# An antibody Fv against an ArsR-type helix-turn-helix protein

The surface this antibody covers has two parts: a strongly acidic stretch near the target's N-terminus, and a short helix end from much later in the chain that brings an alanine and an arginine alongside it. The target is an HTH ArsR-type domain-containing protein from Actinomycetes. All structures and outcomes here are computed, and none has been checked by experiment.

Target sequence: MLPEPEVDEIELPAVLFALSDPFRLAIVSALRDGGERPSGELAGDTPKSTHSHHLRTLREAGVTRTRQVGTRCMISLRADALHARFPGLLDAVLTATPVTA

Starting Fv: VH: EVQLQESGPSLVKPSQTLSLTCSVTGDSVTSRRWSWIRKFPGNKLEYMGYIDRKGNAYYHPSLKSRISITRDTSKNQYYLQLNSVTTEDTATYYCASPDGDVWGAGTTVTVSS VL: DIVLTQSPATLSVTPGDSVSLSCRASQSVGNRLHWYQQKSHESPRLLIKYATARESGIPSRFSGSGSGTDFTLSINSVETEDFGMYFCQQRSSKLATFGGGTKLEIK

The two are predicted to dock like this:
Amino acid sequence: MLPEPEVDEIELPAVLFALSDPFRLAIVSALRDGGERPSGELAGDTPKSTHSHHLRTLREAGVTRTRQVGTRCMISLRADALHARFPGLLDAVLTATPVTA
Amino acid sequence: EVQLQESGPSLVKPSQTLSLTCSVTGDSVTSRRWSWIRKFPGNKLEYMGYIDRKGNAYYHPSLKSRISITRDTSKNQYYLQLNSVTTEDTATYYCASPDGDVWGAGTTVTVSS
Amino acid sequence: DIVLTQSPATLSVTPGDSVSLSCRASQSVGNRLHWYQQKSHESPRLLIKYATARESGIPSRFSGSGSGTDFTLSINSVETEDFGMYFCQQRSSKLATFGGGTKLEIK
């Protein structure tokens, strides 16, 4: 299982750092409607090693969850955890983030 | 479904060591932080300590000289050892996740001569 | 140690009444304050996490409010199954602490 913090271990500075990058914001925005998406669909034109680093940063901050299905990693937001820890934060970030096609 | 079950003696004599086992089913003992909590007569709860995912244990300062929390990953169990017990250690002992979403049924331990 | 003071110690009510239980922390815990119910011969049951977030499966008549040092658990229209002990717990420090509890009993 890939490491992610328990809900109680999620800290605001780590979350803010994870969200302070335009590529990581694009990943979060792509996940805004809920559900899971394969990690490859979230990459866009980003090089594979850079994309893996972005996913790790989001996961270790507690922003995303990774579920392994065979050789695929399915990525989703930990929206309930973020809403519980920081009410309103995810909504504000998504409101401020342009929706990309 | 994750389930926790405490086991151990119901009676321990003063000055002896209290040893309890928590059996974890439906999850791995290494996947979460796992806690020991006790409830005294008079309905007071005390958070005793936890063992983290790496196997490091953290204890309430009032117990640190007498308490040990360990685990056995092959049996999927974690343990409480409380040394030099007194009648003040009479309580119902619970194993629990630190987020409080999963609890064992509890085991009542009486410390009496 | 962060001390949590719960009041009242006992609250006697008739089913259908709405009630509020108080938990006061000796120093700020942010929103890392949780509420548990414990009925006779049962294990504690998580009701509210992080001051305001209802745990899955908890009836909507339970709600939490507050932040920092002052927290409230509200029960709108108490039902007969709600009688028992209520504890607050903080987890802002490395080790959690519990309040002394409020007993909710039938009048």

H: and L: mark the binder's heavy and light chains, and residues without a prefix belong to the target. Numbering runs sequentially along each chain, without an antibody numbering scheme.

In the starting model, heavy-chain arginines face Glu6, Asp8 and Glu9. The light chain also reaches Asp8, along with Glu11, and covers Val7, Ala84 and Arg85. Each variant is built on the current lead and compared with it.

## H:arginine 32 to lysine and H:arginine 33 to alanine

Both residues sit in CDR-H1. H:Arg32 forms a salt bridge with Glu6, while H:Arg33 makes a backbone hydrogen bond to Glu6 and a salt bridge with Asp8. The pair of mutations is predicted to hurt binding badly, and no reliable pose emerges. Losing a positive charge beside these carboxylates is a plausible cause, though the two effects cannot be separated.

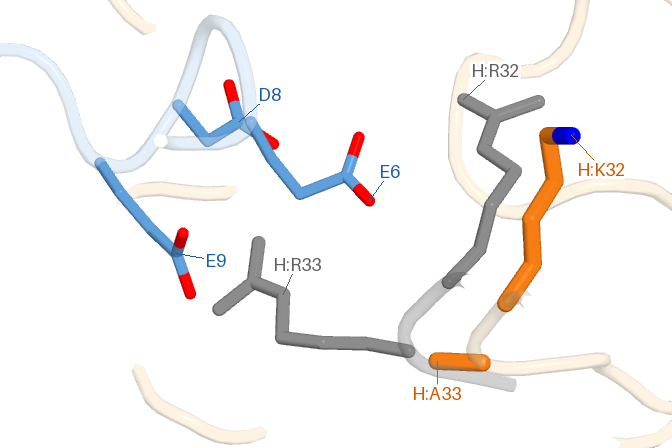
H:Arg33 to alanine and H:Arg32 to lysine near Glu6, Asp8 and Glu9, with old side chains in gray, new ones in orange and target residues in blue. Throughout, dashed lines are the polar contacts of just the one model drawn; some don't hold up in repeat predictions, and the text doesn't count them.

## H:aspartate 99 to tyrosine

H:Asp99, in CDR-H3, lies close to the like charge of Glu6. Introduced here, tyrosine is a predicted setback for binding, and the complex has no dependable pose. Removing a repulsion looks attractive, but the ring may be too bulky, or the aspartate may help organize the loop.

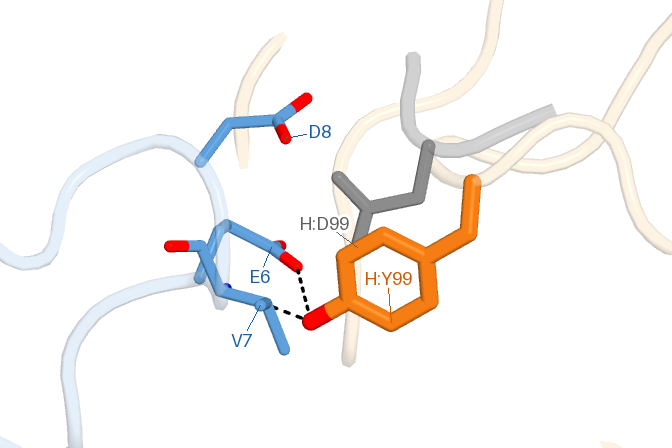
H:Asp99 to tyrosine, with Glu6, Val7 and Asp8.

## L:leucine 95 to proline

L:Leu95, in CDR-L3, has no steady contact with the target. The computed verdict on proline is favorable, and this variant becomes the current lead. Proline makes no lasting contact either, and L:Arg32 loses its hydrogen bond to the Ile10 backbone. The contacts do not explain the gain, although proline is common here in kappa chains and may steady the loop.

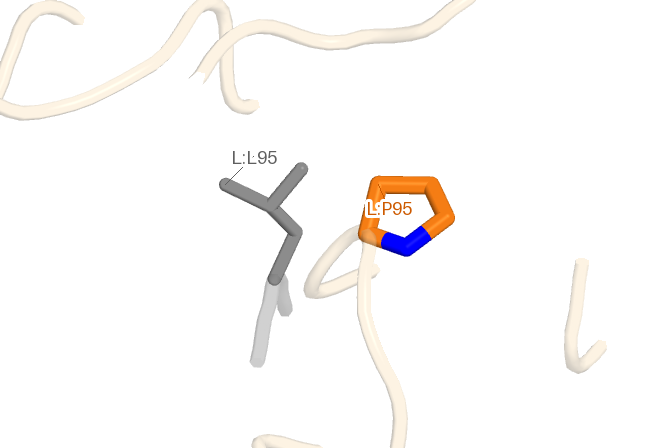
L:Leu95 to proline, with no target residue near enough to draw.

## H:arginine 33 to threonine and H:arginine 53 to methionine

H:Arg33 now rests against Glu6, makes a backbone hydrogen bond to it, and pairs with both Glu6 and Asp8. H:Arg53, in CDR-H2, bridges to Glu6 and Glu9. Against the current lead, predicted binding is far weaker, with no trustworthy pose. Neither replacement can form a salt bridge, so the acidic stretch probably loses much of its hold on the heavy chain.

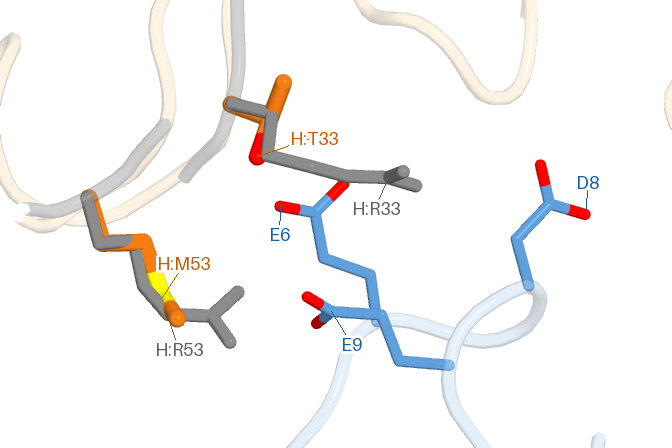
H:Arg33 to threonine and H:Arg53 to methionine, laid onto the earlier pose beside Glu6, Asp8 and Glu9.

## H:proline 98 to histidine

H:Pro98, in CDR-H3, lies against Glu6. Modelled binding by the histidine variant trails the current lead by a wide margin, and its placement is uncertain. In this background, a larger side chain on a freer backbone may disturb the fit around Glu6.

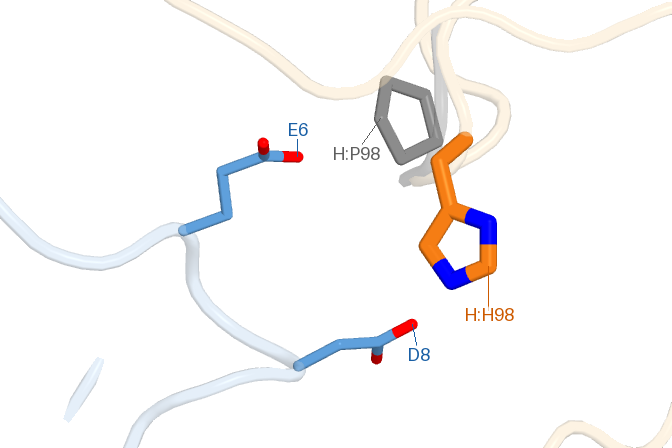
H:Pro98 to histidine, laid onto the earlier pose beside Glu6 and Asp8.

## H:arginine 53 to lysine and L:arginine 32 to lysine

H:Arg53 pairs with Glu6 and Glu9. L:Arg32, in CDR-L1, hydrogen-bonds to the Asp8 backbone and bridges to Glu11, close to the like charge of Arg85. Together the mutations are predicted to help binding, and both are carried forward.

H:Lys53 keeps only the Glu6 bridge. L:Lys32 preserves the arginine's interactions and also packs against Arg85. Both sites stay positive, and the slimmer lysine may fit better beside Arg85, but neither mutation can be credited alone.

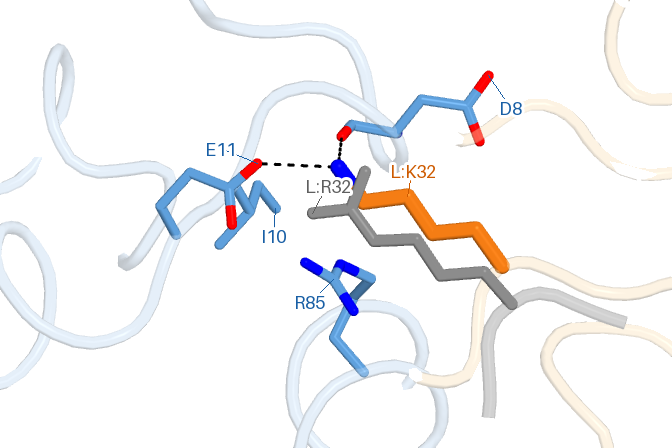
L:Arg32 to lysine, with Asp8, Ile10, Glu11 and Arg85.

## H:arginine 33 to lysine

H:Arg33 leans on Glu6 and forms salt bridges with Glu6 and Asp8. In this binder, lysine is a setback for predicted binding. It only grazes Glu6 and makes neither bridge, and H:Asp99 is no longer close to Glu6. Charge alone seems insufficient here, perhaps because the site needs the reach and breadth of the guanidinium group.

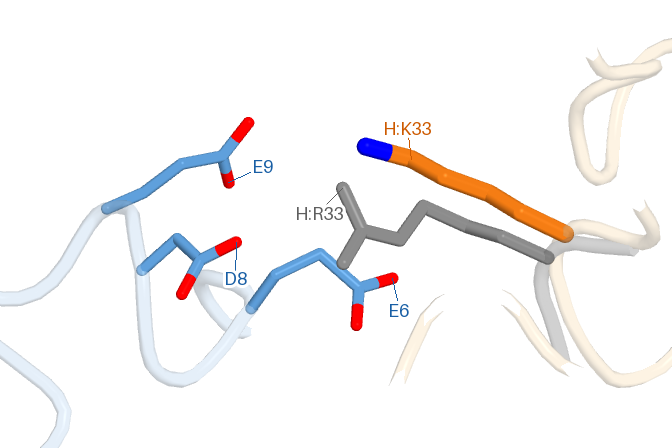
H:Arg33 to lysine, with Glu6, Asp8 and Glu9.

## H:asparagine 56 to threonine, H:tyrosine 58 to phenylalanine, H:proline 98 to histidine and L:alanine 53 to threonine

In the current lead, the two CDR-H2 residues and H:Pro98 have no steady target contact, while L:Ala53 of CDR-L2 touches Ala84. The prediction for this combination is favorable, and all four mutations enter the current lead.

L:Thr53 still packs against Ala84, H:His98 brushes Asp8, and H:Thr56 and H:Phe58 make no stable contact. L:Arg91 loses its salt bridge with Asp8. These changes offer no clear explanation for the gain. The histidine that fared poorly alone is accommodated here, so its effect apparently depends on the surrounding sequence.

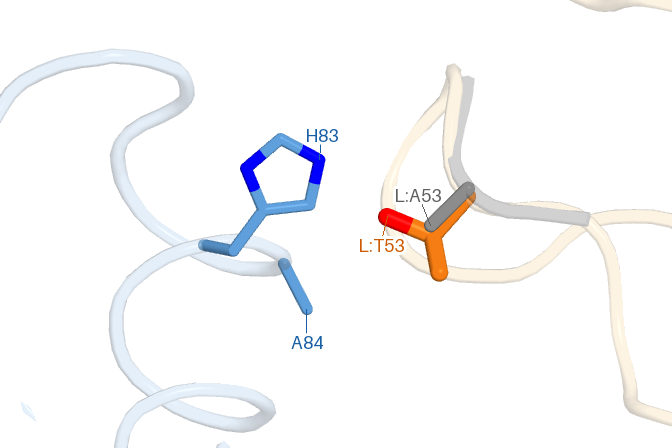
L:Ala53 to threonine, with His83 and Ala84.

## H:arginine 33 to lysine and L:tyrosine 50 to arginine

H:Arg33 packs against Glu6 and bridges to Asp8. L:Tyr50, in CDR-L2, contacts Val7, Asp8, Ala84 and Arg85 and hydrogen-bonds to the Asp8 backbone. Compared with the current lead, this variant is expected to bind far more weakly, and no convincing pose is found. Arginine would replace a ring spanning both target segments with a positive charge near Arg85, though the lysine could account for the loss by itself.

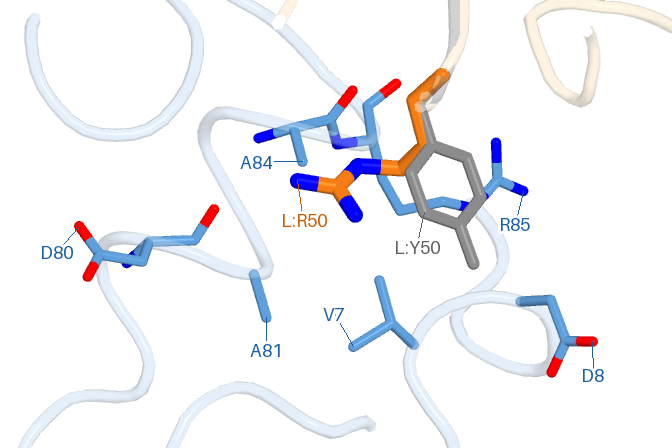
L:Tyr50 to arginine, laid onto the earlier pose near Val7, Asp8, Ala84 and Arg85.

## H:serine 31 to tyrosine and H:arginine 33 to lysine

H:Ser31, in CDR-H1, makes no steady contact, whereas H:Arg33 engages Glu6 and Asp8. Predicted binding falls far short of the current lead. The tyrosine finds no partner, and H:Lys33 lies against Glu6 but pairs with Glu9 instead of Asp8. That bridge may be a poor substitute, although the tyrosine could also contribute.

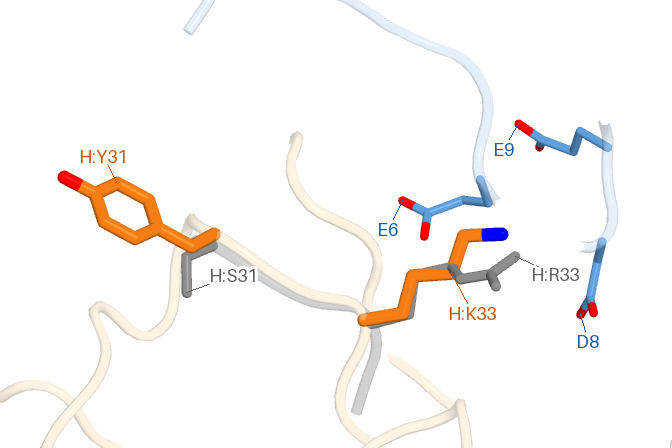
H:Arg33 to lysine and H:Ser31 to tyrosine, with Glu6, Asp8 and Glu9.

## H:arginine 33 to lysine, L:asparagine 31 to glutamate, L:tyrosine 50 to glycine and L:threonine 53 to arginine

L:Asn31, in CDR-L1, hydrogen-bonds to the backbone of Ala84 and Arg85, and also bonds to and packs against the Arg85 side chain. L:Tyr50 spans both target segments, L:Thr53 touches Ala84, and H:Arg33 holds Asp8. These mutations are predicted to damage binding severely, leaving no reliable pose. Glycine removes the ring, and glutamate cannot donate hydrogen bonds as an amide does, so several losses probably add up.

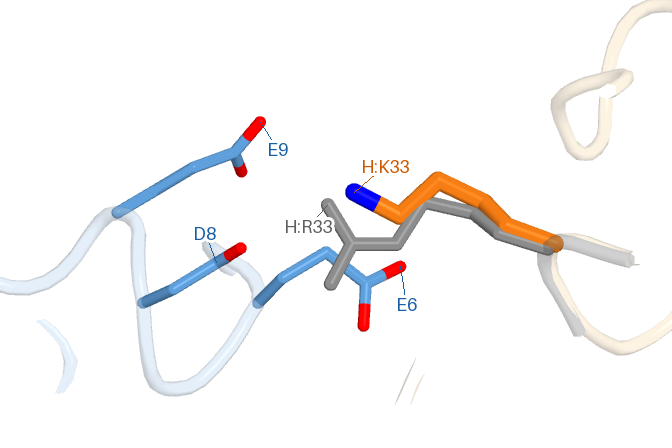
H:Arg33 to lysine, laid onto the earlier pose beside Glu6, Asp8 and Glu9.

## H:arginine 33 to lysine in the updated lead

This time the mutation is made alone in the lead carrying H:His98, where H:Arg33 contacts Glu6 and bridges to Asp8. It is a large setback for computed binding. Lysine retains the Glu6 packing but loses the bridge. Asp8 gains a hydrogen bond from L:Tyr50 and a salt bridge from L:Arg91, which apparently do not compensate. A loss this large means the earlier combinations containing H:Lys33 say little about their other mutations.

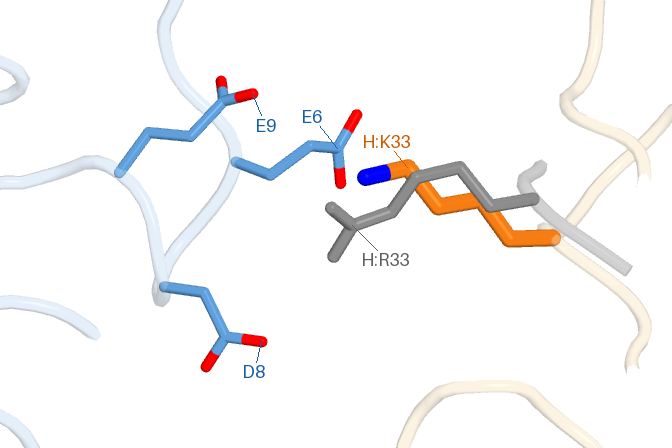
H:Arg33 to lysine, shown with Glu6, Asp8 and Glu9.

## L:alanine 96 to glutamine

L:Ala96, in CDR-L3, has no persistent target contact. The predicted effect of glutamine is strongly unfavorable, and the pose becomes uncertain. No direct contact accounts for this. The position usually lies near the junction of the two variable domains, where a longer side chain could disturb their packing.

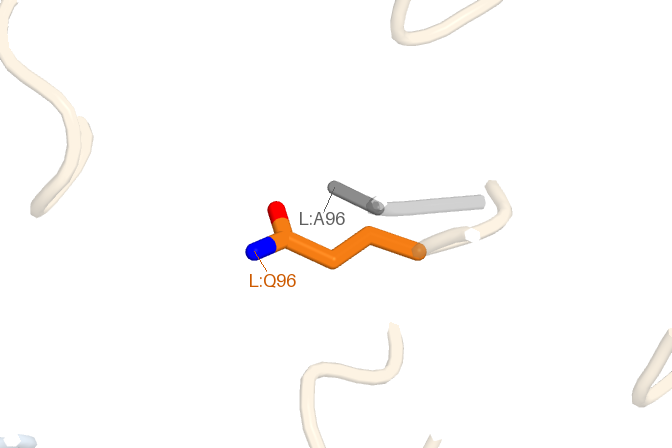
L:Ala96 to glutamine, with no target residue within drawing range.

## H:arginine 33 to aspartate, L:asparagine 31 to aspartate, L:lysine 32 to aspartate and L:tyrosine 50 to lysine

H:Arg33 and L:Lys32 pair with Asp8 and Glu11 respectively, L:Asn31 bonds to Ala84 and Arg85, and L:Tyr50 covers both segments. Set against the current lead, modelled binding is much weaker, without a credible pose. Two charge reversals facing acidic residues are likely to be repulsive, and the amide and ring are lost as well.

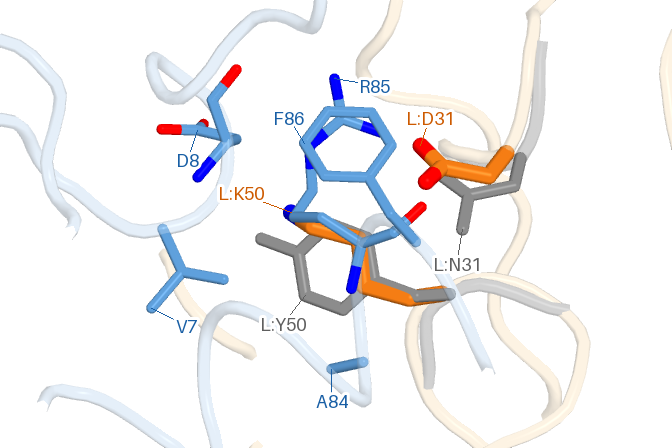
L:Tyr50 to lysine and L:Asn31 to aspartate, laid onto the earlier pose near Val7, Asp8, Ala84, Arg85 and Phe86.

## H:serine 31 to tyrosine

H:Ser31, which has no steady target contact, is now changed alone. Predicted binding trails that of the current lead. Tyrosine again makes no lasting contact, so the interface offers no direct explanation. Its bulk may unsettle the loop that presents H:Arg33.

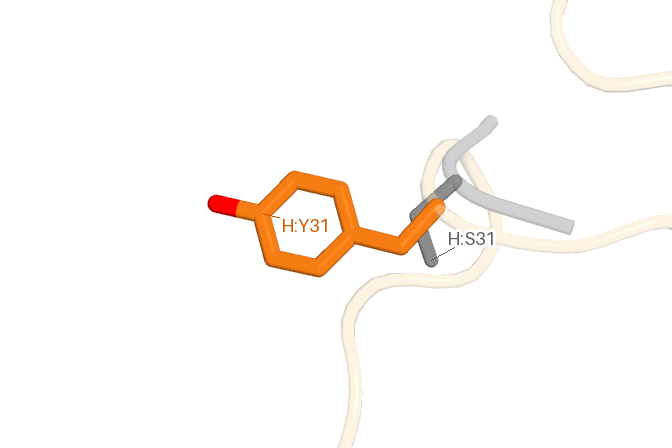
H:Ser31 to tyrosine, with no target residue close enough to show.

## H:lysine 53 to arginine and L:asparagine 31 to leucine

H:Lys53 bridges to Glu6, and L:Asn31 hydrogen-bonds to Ala84 and Arg85. This pair is predicted to hurt binding greatly.

H:Arg53 recovers its Glu9 bridge, and H:Arg33 gains packing and a salt bridge with Glu9, plus a backbone hydrogen bond to Glu6. However, L:Leu31 touches only Pro87, and L:Lys32 loses its bond to the Asp8 backbone. Since arginine served at H:53 in earlier leads, the missing amide is the likelier cause, though it is not tested alone.

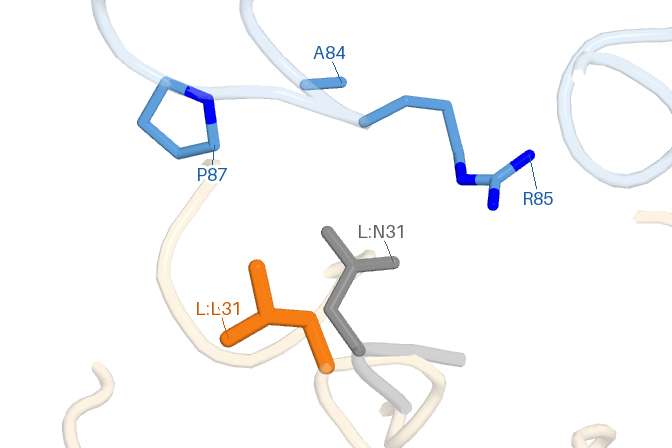
L:Asn31 to leucine, with Ala84, Arg85 and Pro87.

## H:aspartate 101 to glutamate

H:Asp101, at the base of CDR-H3, has no steady contact with the target. Glutamate is a neutral change for predicted binding and is not carried forward. It makes no stable contact either, consistent with a site that tolerates a slightly longer acid.

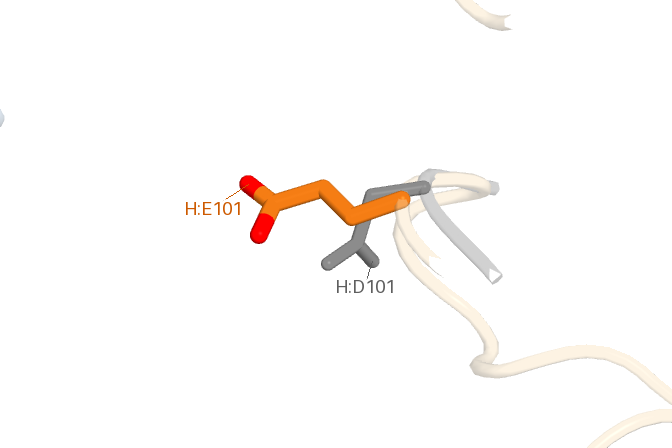
H:Asp101 to glutamate, with no target residue near enough to appear.

## H:arginine 33 to threonine, L:asparagine 31 to aspartate, L:tyrosine 50 to asparagine and L:threonine 52 to isoleucine

H:Arg33 holds Asp8, L:Asn31 bonds to Ala84 and Arg85, L:Tyr50 lies across both segments, and L:Thr52 of CDR-L2 just grazes Pro87. The computed call is strongly unfavorable, and no dependable pose remains. Removing the charge, the amide donor and the ring together probably weakens both halves of the interface, masking any effect of isoleucine.

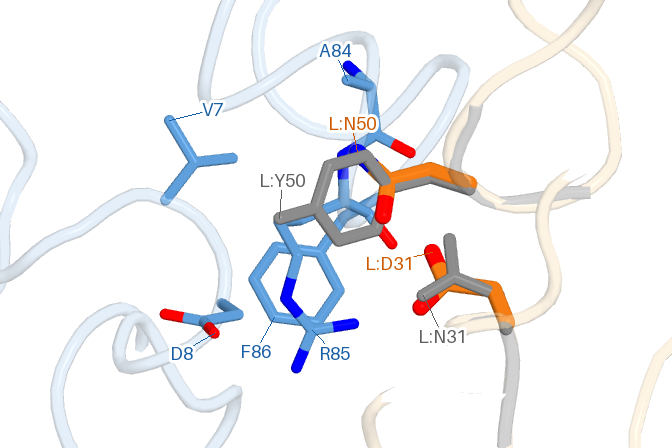
L:Tyr50 to asparagine and L:Asn31 to aspartate, laid onto the earlier pose beside Val7, Asp8, Ala84, Arg85 and Phe86.

## The best design and what this target wants

The best design carries H:Lys53, H:Thr56, H:Phe58, H:His98, L:Lys32, L:Thr53 and L:Pro95. It is predicted to bind far better than the starting Fv, with moderate confidence in the modelled interface.

Final Fv: VH: EVQLQESGPSLVKPSQTLSLTCSVTGDSVTSRRWSWIRKFPGNKLEYMGYIDKKGTAFYHPSLKSRISITRDTSKNQYYLQLNSVTTEDTATYYCASHDGDVWGAGTTVTVSS VL: DIVLTQSPATLSVTPGDSVSLSCRASQSVGNKLHWYQQKSHESPRLLIKYATTRESGIPSRFSGSGSGTDFTLSINSVETEDFGMYFCQQRSSKPATFGGGTKLEIK

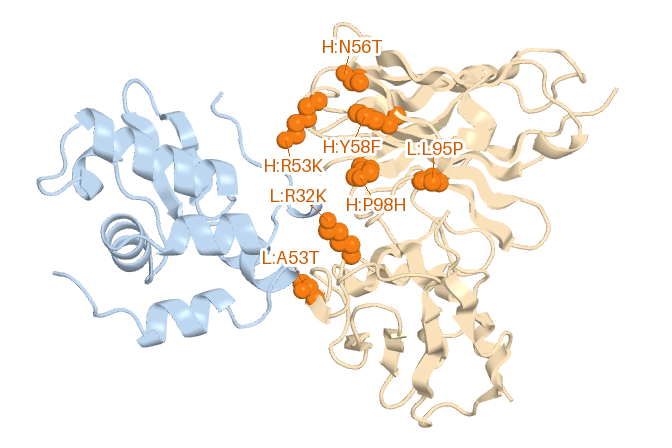
The whole final complex, with the target in pale blue, the binder in pale orange and side chains that differ from the start as orange spheres.

The predictions favor positive side chains facing the acidic stretch. The firmest preference is for arginine at H:33, against Glu6 and Asp8, where even lysine falls short. Lysine serves well at H:53 for Glu6, and at L:32 for Glu11 and the Asp8 backbone.

On the other side, the models favor the amide of L:Asn31 for hydrogen bonds to Ala84 and Arg85, and the ring of L:Tyr50 across Val7, Asp8, Ala84 and Arg85, with a small residue at L:53 beside Ala84. These preferences are less certain, because those positions change only in combination with others.

Away from direct contact, the predictions favor proline at L:95 and the small residues at L:96 and H:31. They argue against removing or reversing the positive charges, and against tyrosine at H:99, even though the aspartate there sits near Glu6.